The target is a WXG100 family type VII secretion target from Ectothiorhodospira mobilis.

Target sequence: MAGDTLFYAGLAGARQDRIDRLKRYNRELQGYVDSLDAQVQQLNQALQSWQEEAVEGRASAGVALKAFKEVTGKTVREHFGDAETDRRVALEREDYKKFQGLR

Starting binder sequence: MLRRLSPRAFRRRKRGDQRIFYIIYRTLRRRLGLSSEEADEIRRAIREDNFPLAARLIREAVREARRRR

Structure prediction before any mutation:
């Protein structure tokens, strides 16, 4: 009985050590999850700032489009036509890409 | 509600706005007879993606041209 008791006590000790390691690992994973959640929150705030900047840029384009219509009497699409407007936008995209480079 | 933009979609939107500004700029430069200095200010603002400034300069150029008539 003493030999059997020590044998089972050793098995129980090893199992408890494994449980303790898993509990510690679980806490570490939870901390990592909390850190990732904070990072996601920061990225969401940055995305919101970028969206607000894009809205301001779009509103500024609206002001310029109104000025265009005031001078020419037409919108850009009315002035050039849909096909020519799309062609000019495509050409400006290629020039912009070359101008920006790979900085 | 504002649509969320990825970084890639955000860059595409800025480039689209820049292209529209260049089209407007080239047409209005000819129509308004802008001086080289006025035109360069507007072009630089567009190149730097400073669209609020570009829009303001365009509006002011239109106002000045109307005063000359």
């Amino acid at each position: 009985m003493a030999g059997d008791t020590l044998f089972y006590a050793g098995l129980a000790g090893a199992r408890q050590d494994r449980i303790d390691r898993l509990k510690r690992y679980n806490r570490e994973l939870q901390g990592y999850v909390d850190s990732l959640d904070a990072q996601v929150q920061q990225l969401n705030q940055a995305l919101q700032s970028w969206q607000e900047e894009a809205v301001e840029g779009r509103a500024s384009a609206g002001v310029a489009l109104k000025a265009f219509k005031e001078v020419t009497g037409k919108t850009v699409r009315e002035h050039f036509g849909d096909a020519e407007t799309d062609r000019r936008v495509a050409l400006e995209r290629e020039d912009y890409k070359k101008f920006q480079g790979l900085r | 509600m504002l649509r969320r933009l990825s970084p890639r979609a955000f860059r595409r939107r800025k480039r689209g706005d820049q292209r529209i500004f260049y089209i407007i700029y080239r047409t209005l430069r000819r129509r308004l007879g802008l001086s080289s200095e006025e035109a360069d200010e507007i072009r630089r603002a567009i190149r730097e993606d400073n669209f609020p400034l570009a829009a303001r300069l365009i509006r002011e150029a239109v106002r000045e041209a109307r005063r000359r008539r």

Nothing here is measured in a laboratory: the structures are computed, and each effect on binding is called from a structure prediction model's own judgment of the interface.

## Round 1: L5K + R15L

On the matter of L5K + R15L, binding is predicted to be essentially unaffected, so the starting design remains the baseline. L5 lies in the loop that leads into the binder's first helix, and R15 lies within that helix. One mutation gives the loop a positive charge, while the other takes a positive charge off the helix. The model cannot place the binder reliably on the target either before or after the change, so no contact can be assigned to L5, R15 or their replacements. The contacts therefore offer no explanation, and the result says little about either position.

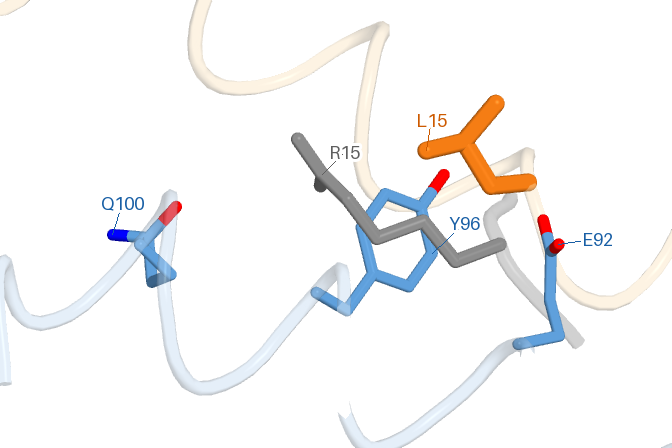
Close-up of R15L near target residues E92, Y96 and Q100, with the old side chain in gray, the new one in orange and the target's residues in blue. Here and below, any dashes link polar atoms that lie close in one sampled model; only those that persist from model to model count as bonds in the text.

## Round 2: L2A + I20V

Affinity for the target after L2A + I20V: predicted to be about the same, and the baseline stands. L2 is near the start of the binder's leading loop, and I20 is in the middle of helix 1. Both mutations trim a nonpolar side chain without adding charge or polarity, leucine to alanine more drastically than isoleucine to valine. As the binder still has no dependable position on the target, before or after, the structures cannot show whether either side chain meets it.

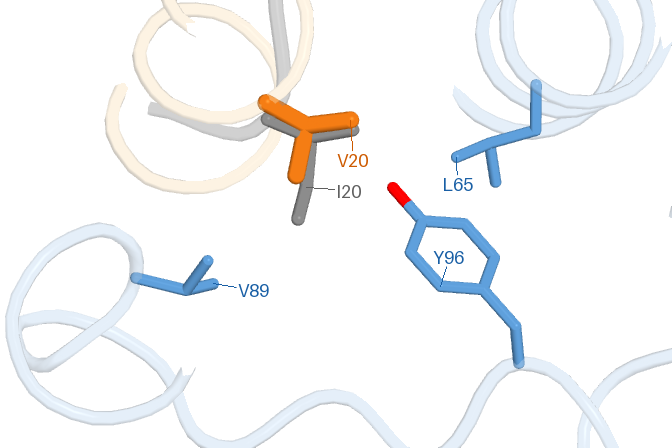
Close-up of I20V near target residues L65, V89 and Y96.

## Round 3: L2R + K14Y + I24L + T27Y

It is L2R + K14Y + I24L + T27Y whose consequences for binding are reported here: binding is predicted to worsen, and the baseline is kept. The first mutation charges the leading loop. The other three fall along helix 1, where K14 gives up its charge for an aromatic ring, I24 changes only the shape of its nonpolar side chain, and T27 becomes a much larger tyrosine. No trustworthy placement exists for the old or new residues, so the loss cannot be traced to a contact, nor to any one of the four.

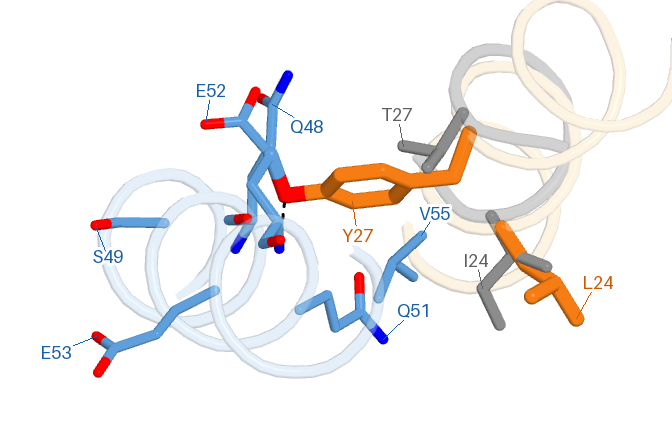
Close-up of T27Y and I24L, with the old binder laid onto the new pose, near target residues Q48, S49, Q51, E52, E53 and V55.

## Round 4: L2Y + Q18I + I24S + D49E

Effect on affinity, L2Y + Q18I + I24S + D49E: predicted to be detrimental, so the baseline again stays as it is. L2 in the leading loop becomes aromatic. On helix 1, Q18 turns from polar to nonpolar while I24 turns from nonpolar to polar. D49, in a later loop, keeps its negative charge on a slightly longer side chain. The model settles on no reliable arrangement with or without these mutations. What each residue does at the interface remains unknown, and the four effects cannot be separated.

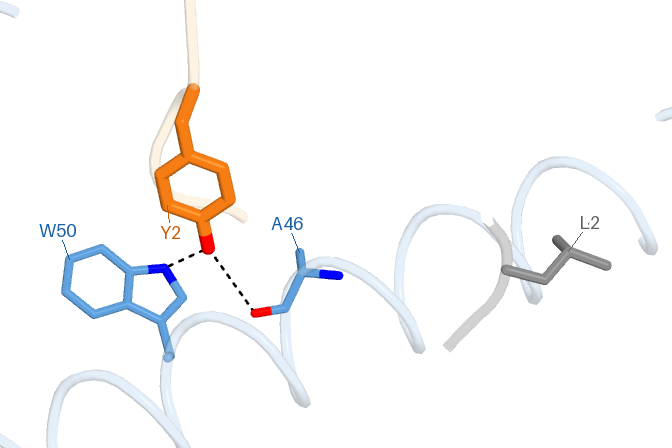
Close-up of L2Y, with the old binder laid onto the new pose, near target residues A46 and W50.

## Round 5: D17F + R19I

Regarding the target, the D17F + R19I variant is predicted to be a far better binder than the baseline, and both mutations are carried forward. The two positions are close together on helix 1, and each trades a charged side chain for a nonpolar one. Before the change neither has a dependable contact. Afterwards the binder takes up a well-defined position: F17 lies against the target's A54, G57 and R58, while I19 rests on V89, E92 and R93. A likely reason is that nonpolar bulk suits the small and nonpolar residues in these two patches better than charge does. The mutations arrive together, so their shares of the gain are unknown.

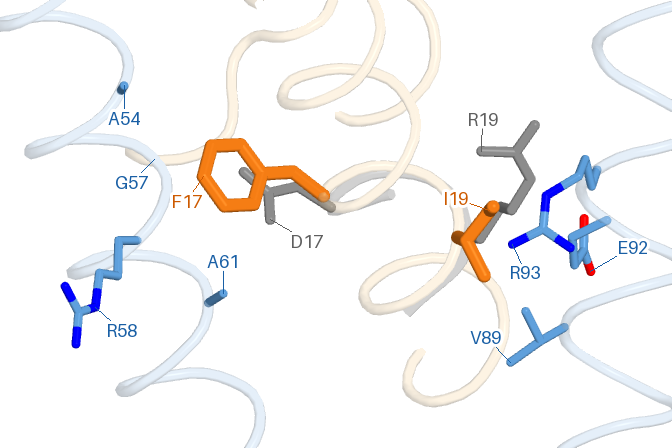
Close-up of R19I and D17F near target residues A54, G57, R58, A61, V89, E92 and R93.

## Round 6: L32D

On the matter of L32D, binding is predicted to suffer severely, and the baseline holds its place. L32 sits towards the end of helix 1, where its side chain lies against the target's V71. With aspartate there, the model no longer finds a reliable position for the binder. The probable reason is that a negatively charged side chain is a poor partner for valine, which offers only a nonpolar surface. Because this mutation is made alone, the predicted loss belongs to it.

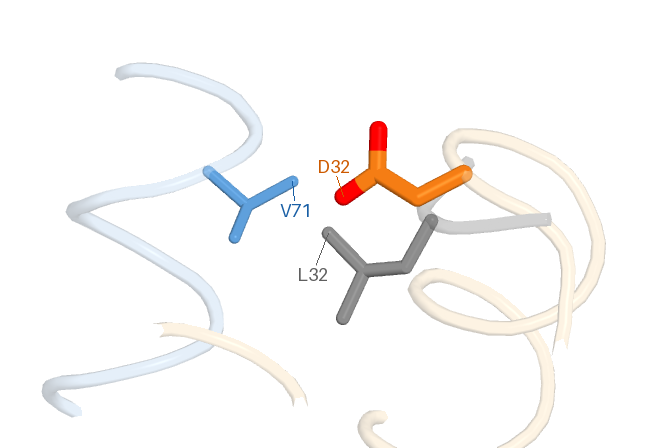
Close-up of L32D, with the variant laid onto the earlier design's pose, near target residue V71.

## Round 7: R3M + L5Q + Q18G + T27I

Affinity for the target after R3M + L5Q + Q18G + T27I: predicted to be greatly reduced, so none of the four is kept. In the baseline, R3 has no lasting contact with the target, L5 rests on L47, Q18 makes only a slight contact with Y96, and T27 lies against F68. None of the new residues can be placed dependably. One plausible contribution is L5Q, which sets a polar side chain where leucine had met leucine. The mutations are not tested separately, however, and the blame cannot be divided.

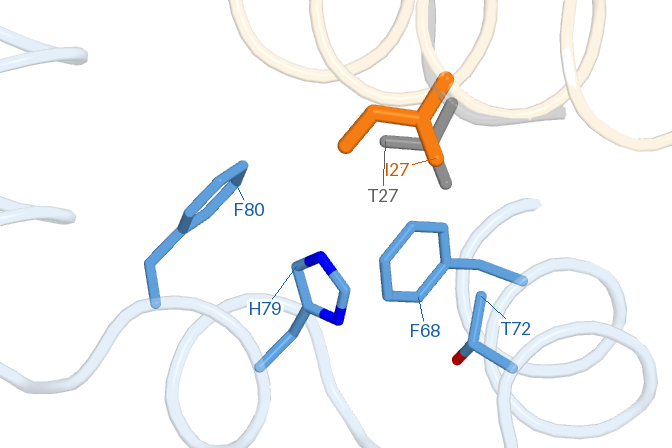
Close-up of T27I near target residues F68, T72, H79 and F80.

## Round 8: Q18Y

It is Q18Y whose consequences for binding are reported here: binding is predicted to improve, and Y18 joins the baseline. Q18, on helix 1 between F17 and I19, only grazes the target's Y96. The tyrosine lies firmly against Y96 and also forms a hydrogen bond to D95. This fits its chemistry, since it brings an aromatic ring to an aromatic neighbor and a hydroxyl group to an acidic one.

The surroundings change too. R47 of the binder gains a salt bridge with D95, but K14 loses one with E53, and both R13 and F17 lose their contact with A54. R13 and R15 now come near target arginines, R58 and R93 respectively, which is unfavorable in charge. The predicted gain outweighs these costs.

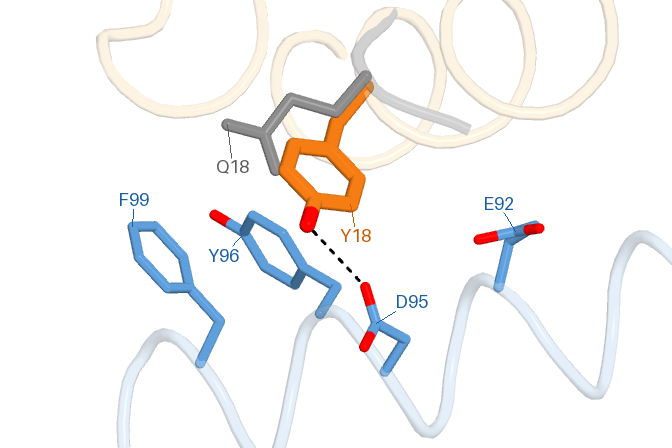
Close-up of Q18Y near target residues E92, D95, Y96 and F99.

## Round 9: F10S + L28I + F51L + R66M

Effect on affinity, F10S + L28I + F51L + R66M: predicted to be strongly detrimental, and the baseline does not change. F10, early in helix 1, lies against W50 and E53; S10 keeps only a faint contact with W50. L28, further along, touches A67, F68 and V71, whereas I28 keeps A67 alone. On helix 3, F51 and R66 make slight contacts, and their replacements do little more. Y18 also loses its hydrogen bond to D95. New contacts from R13, I20 and I23 do not make up the difference. Serine is probably too small and polar to replace phenylalanine beside a tryptophan, though the other mutations may share in the loss.

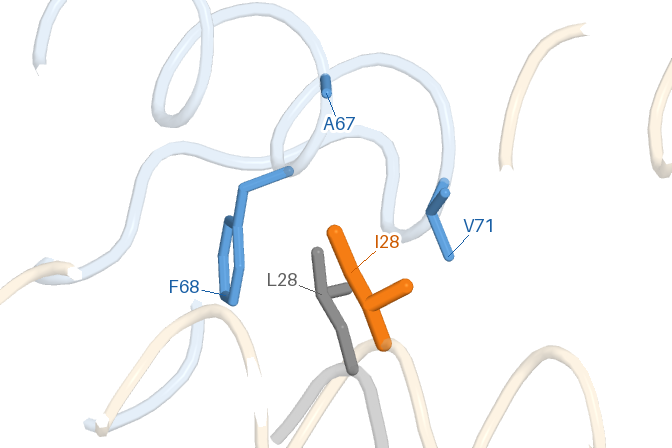
Close-up of L28I near target residues A67, F68 and V71.

## Round 10: F21R + R59V

Regarding the target, the F21R + R59V variant is predicted to be a far worse binder than the baseline, which is retained. F21, in the middle of helix 1, fits against S60, A61 and A64, a patch of small target side chains. R59, on helix 3, has only a marginal contact with V63. After the change neither position has a dependable placement. The likelier cause is F21R, which puts a charge where an aromatic ring had covered the two alanines, but the pair is not separated.

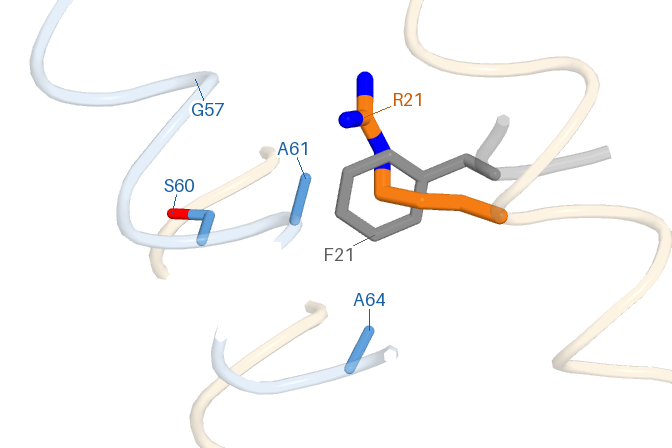
Close-up of F21R near target residues G57, S60, A61 and A64.

## Round 11: R13E + K14Y + L28V + P52D

On the matter of R13E + K14Y + L28V + P52D, binding is predicted to suffer heavily, and the baseline remains. R13 sits near the target's R58, a clash of like charges, and K14 lightly touches E53. L28 lies against A67, F68 and V71, and P52, on helix 3, rests on E56. In the variant the whole binder shifts. E13, Y14 and V28 have no lasting contact, D52 only grazes S60, and R26 loses its contact with E92. P52D may contribute by bringing a negative charge towards the equally negative E56. The shift affects all four positions, so no single cause can be named.

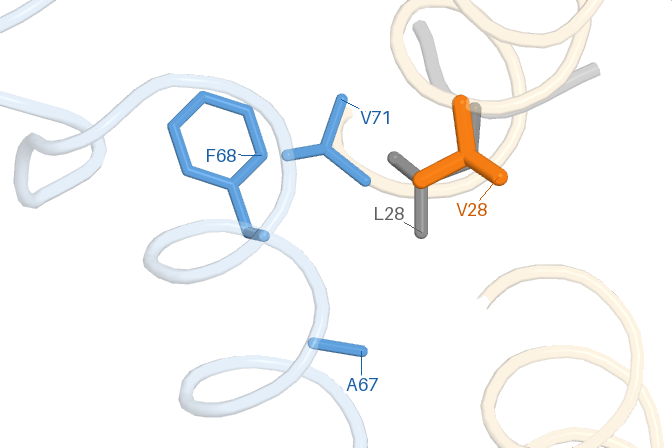
Close-up of L28V near target residues A67, F68 and V71.

## Round 12: T27V

Affinity for the target after T27V: predicted to be about the same, so T27 stays in the baseline. This residue, in the later part of helix 1, lies against the target's F68. Valine keeps that contact and adds one with F80, as expected of a nonpolar side chain between two phenylalanines. F17 also regains A54, and R13 moves out of the reach of R58. Why these apparent improvements bring no predicted gain is not clear from the contacts.

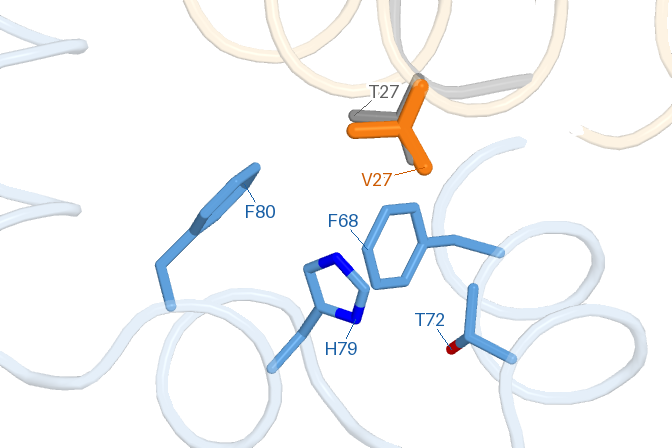
Close-up of T27V near target residues F68, T72, H79 and F80.

## Round 13: P7D + F10L + I19T + A55K

It is P7D + F10L + I19T + A55K whose consequences for binding are reported here: binding is predicted to worsen greatly, and the baseline is kept. P7 and F10, near the start of helix 1, both lie against W50, with F10 also reaching E53. I19 covers V89, E92 and R93, and A55 on helix 3 sits against S60 and V63. None of the replacements can be placed reliably. The general trend towards polar or charged side chains at nonpolar contacts probably matters, but the contribution of each mutation is unknown.

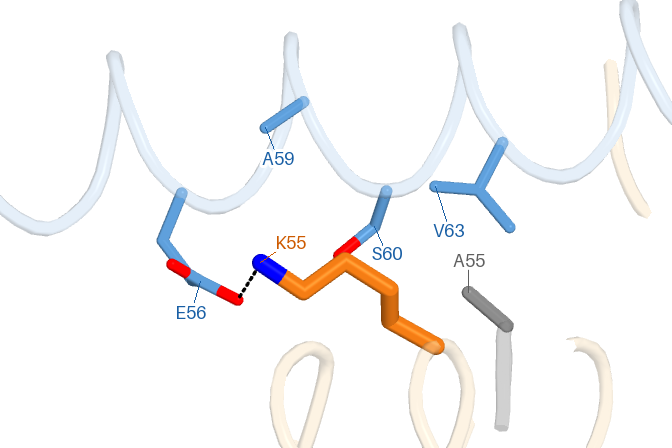
Close-up of A55K near target residues E56, A59, S60 and V63.

## Round 14: R3P + T27V

Effect on affinity, R3P + T27V: none of note is predicted, and neither mutation is carried forward. R3, in the leading loop, has no lasting contact with the target, and P3 has none either. V27 again keeps F68 and adds F80, just as it does without R3P. The simplest inference is that position 3 lies outside the working interface, so its change of chemistry has little to act on.

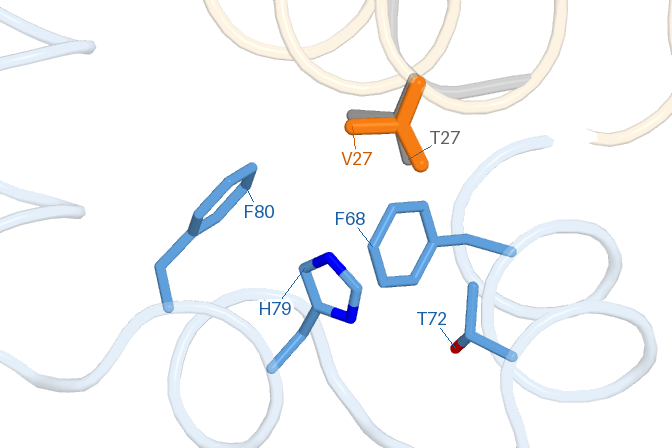
Close-up of T27V near target residues F68, T72, H79 and F80.

## Round 15: R15I

Regarding the target, the R15I variant is predicted to be about as good a binder as the baseline, so R15 stays. This helix 1 residue lies against Y96 while sitting close to R93, whose charge matches its own. Isoleucine keeps the contact with Y96 and removes the like-charge approach. P7, however, loses its contact with W50, and this may offset the relief.

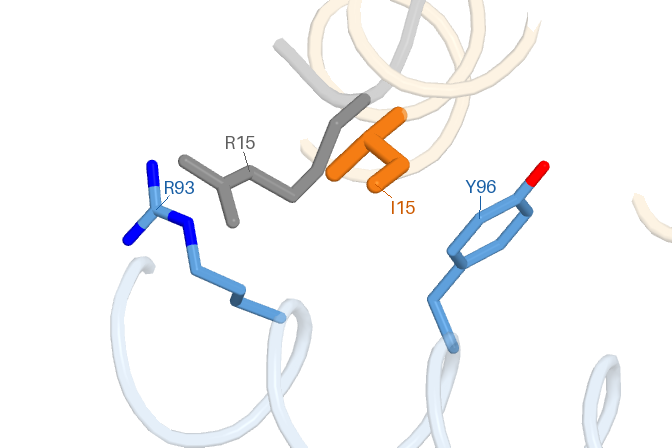
Close-up of R15I near target residues R93 and Y96.

## Round 16: I19N + I23V + L32A + P52K

On the matter of I19N + I23V + L32A + P52K, binding is predicted to suffer badly, and the baseline is unchanged. Three of these residues line helix 1: I19 against V89, E92 and R93, I23 against R88 and V89, and L32 against V71. P52, on helix 3, meets E56. After the change none has a reliable placement, not even K52, whose charge is opposite to that of E56. Less nonpolar surface along helix 1 is a reasonable explanation, although the four mutations cannot be told apart.

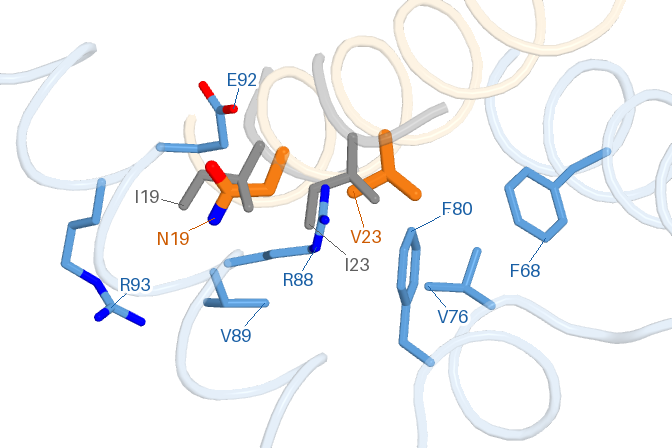
Close-up of I23V and I19N, with the variant laid onto the earlier design's pose, near target residues F68, V76, F80, R88, V89, E92 and R93.

## Round 17: K14M + Y22M + I24V + T27V

Affinity for the target after K14M + Y22M + I24V + T27V: predicted to be improved, and all four mutations enter the baseline. All are on helix 1. K14 barely reaches E53, while M14 lies against A54. M22 keeps the contact that Y22 has with E92. V24 holds on to A64 and F68 but gives up L65, and V27 adds F80 to F68. Nearby, F17 gains A54, I20 gains A61 and I23 gains V76, while R26 loses its contact with E92.

T27V has no predicted benefit by itself, so the gain probably depends on the other mutations or on the combination. The nonpolar match between M14 and A54 is one candidate.

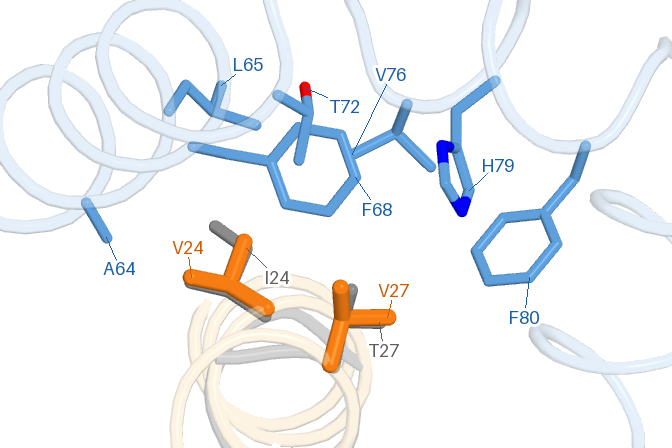
Close-up of I24V and T27V near target residues A64, L65, F68, T72, V76, H79 and F80.

## Round 18: F10H + G16E

It is F10H + G16E whose consequences for binding are reported here: binding is predicted to hold at about the same level, and the baseline is not replaced. F10 lies against W50 and E53. H10 keeps both contacts and adds a hydrogen bond to E53, which suits a side chain that is both aromatic and polar. Position 16 has no lasting contact with either glycine or glutamate. Elsewhere, M14 exchanges A54 for E53, R59 gains V63 and P52 loses E56, a mixed set of changes in keeping with the level outcome.

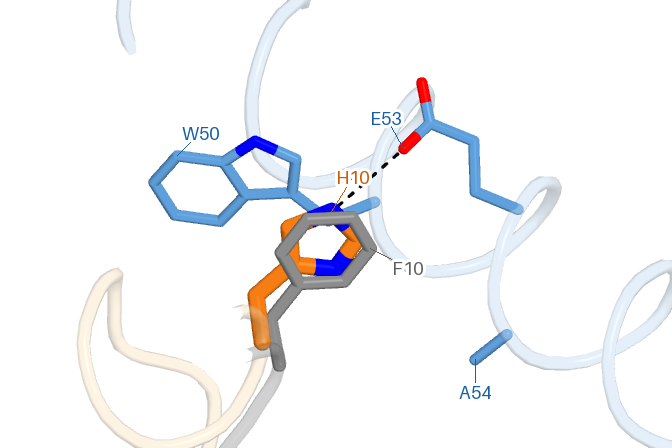
Close-up of F10H near target residues W50, E53 and A54.

## The overall best design

The best design is the baseline set in round 17. It carries K14M, D17F, Q18Y, R19I, Y22M, I24V and T27V, and is predicted to bind far better than the starting design.

Final binder sequence: MLRRLSPRAFRRRMRGFYIIFMIVYRVLRRRLGLSSEEADEIRRAIREDNFPLAARLIREAVREARRRR

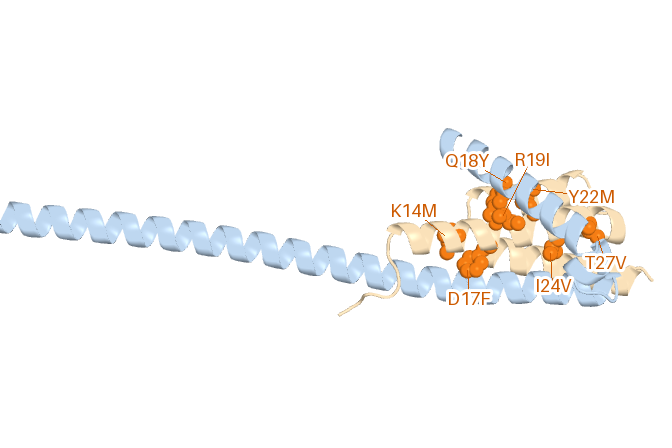
The whole final complex, with the target in pale blue, the binder in pale orange and the side chains that differ from the start shown as orange spheres.

## What this target wants from a binder

The predictions favor a binder whose first helix carries most of the interface through nonpolar and aromatic side chains. At its start, P7 and F10 cover the target's W50. An aromatic ring seems to suit position 10, where histidine is tolerated alongside G16E, while serine and leucine appear only in combinations that fail. In the middle, F17 and F21 lie against small target residues from A54 to A64, and I19 and I23 cover V89. Further along, V24, V27 and L28 gather around F68, and L32 meets V71.

The evidence is uneven. L32D fails alone, so a negative charge facing V71 is the clearest thing to avoid. Q18Y succeeds alone, which supports an aromatic side chain with a hydroxyl group beside Y96 and D95. T27V is neutral alone, and position 15 accepts arginine or isoleucine. Polar or charged replacements at positions 19, 21 and 55 are disfavored, but only in combinations, and the same doubt applies to reshaping L28.

Charge has its place at the edges. In the final model R26, R47 and R66 form salt bridges with the target's E92, D95 and E70. Positive side chains are best aimed at such acidic residues and kept away from R58 and R93, though the proximity of R15 to R93 appears tolerable.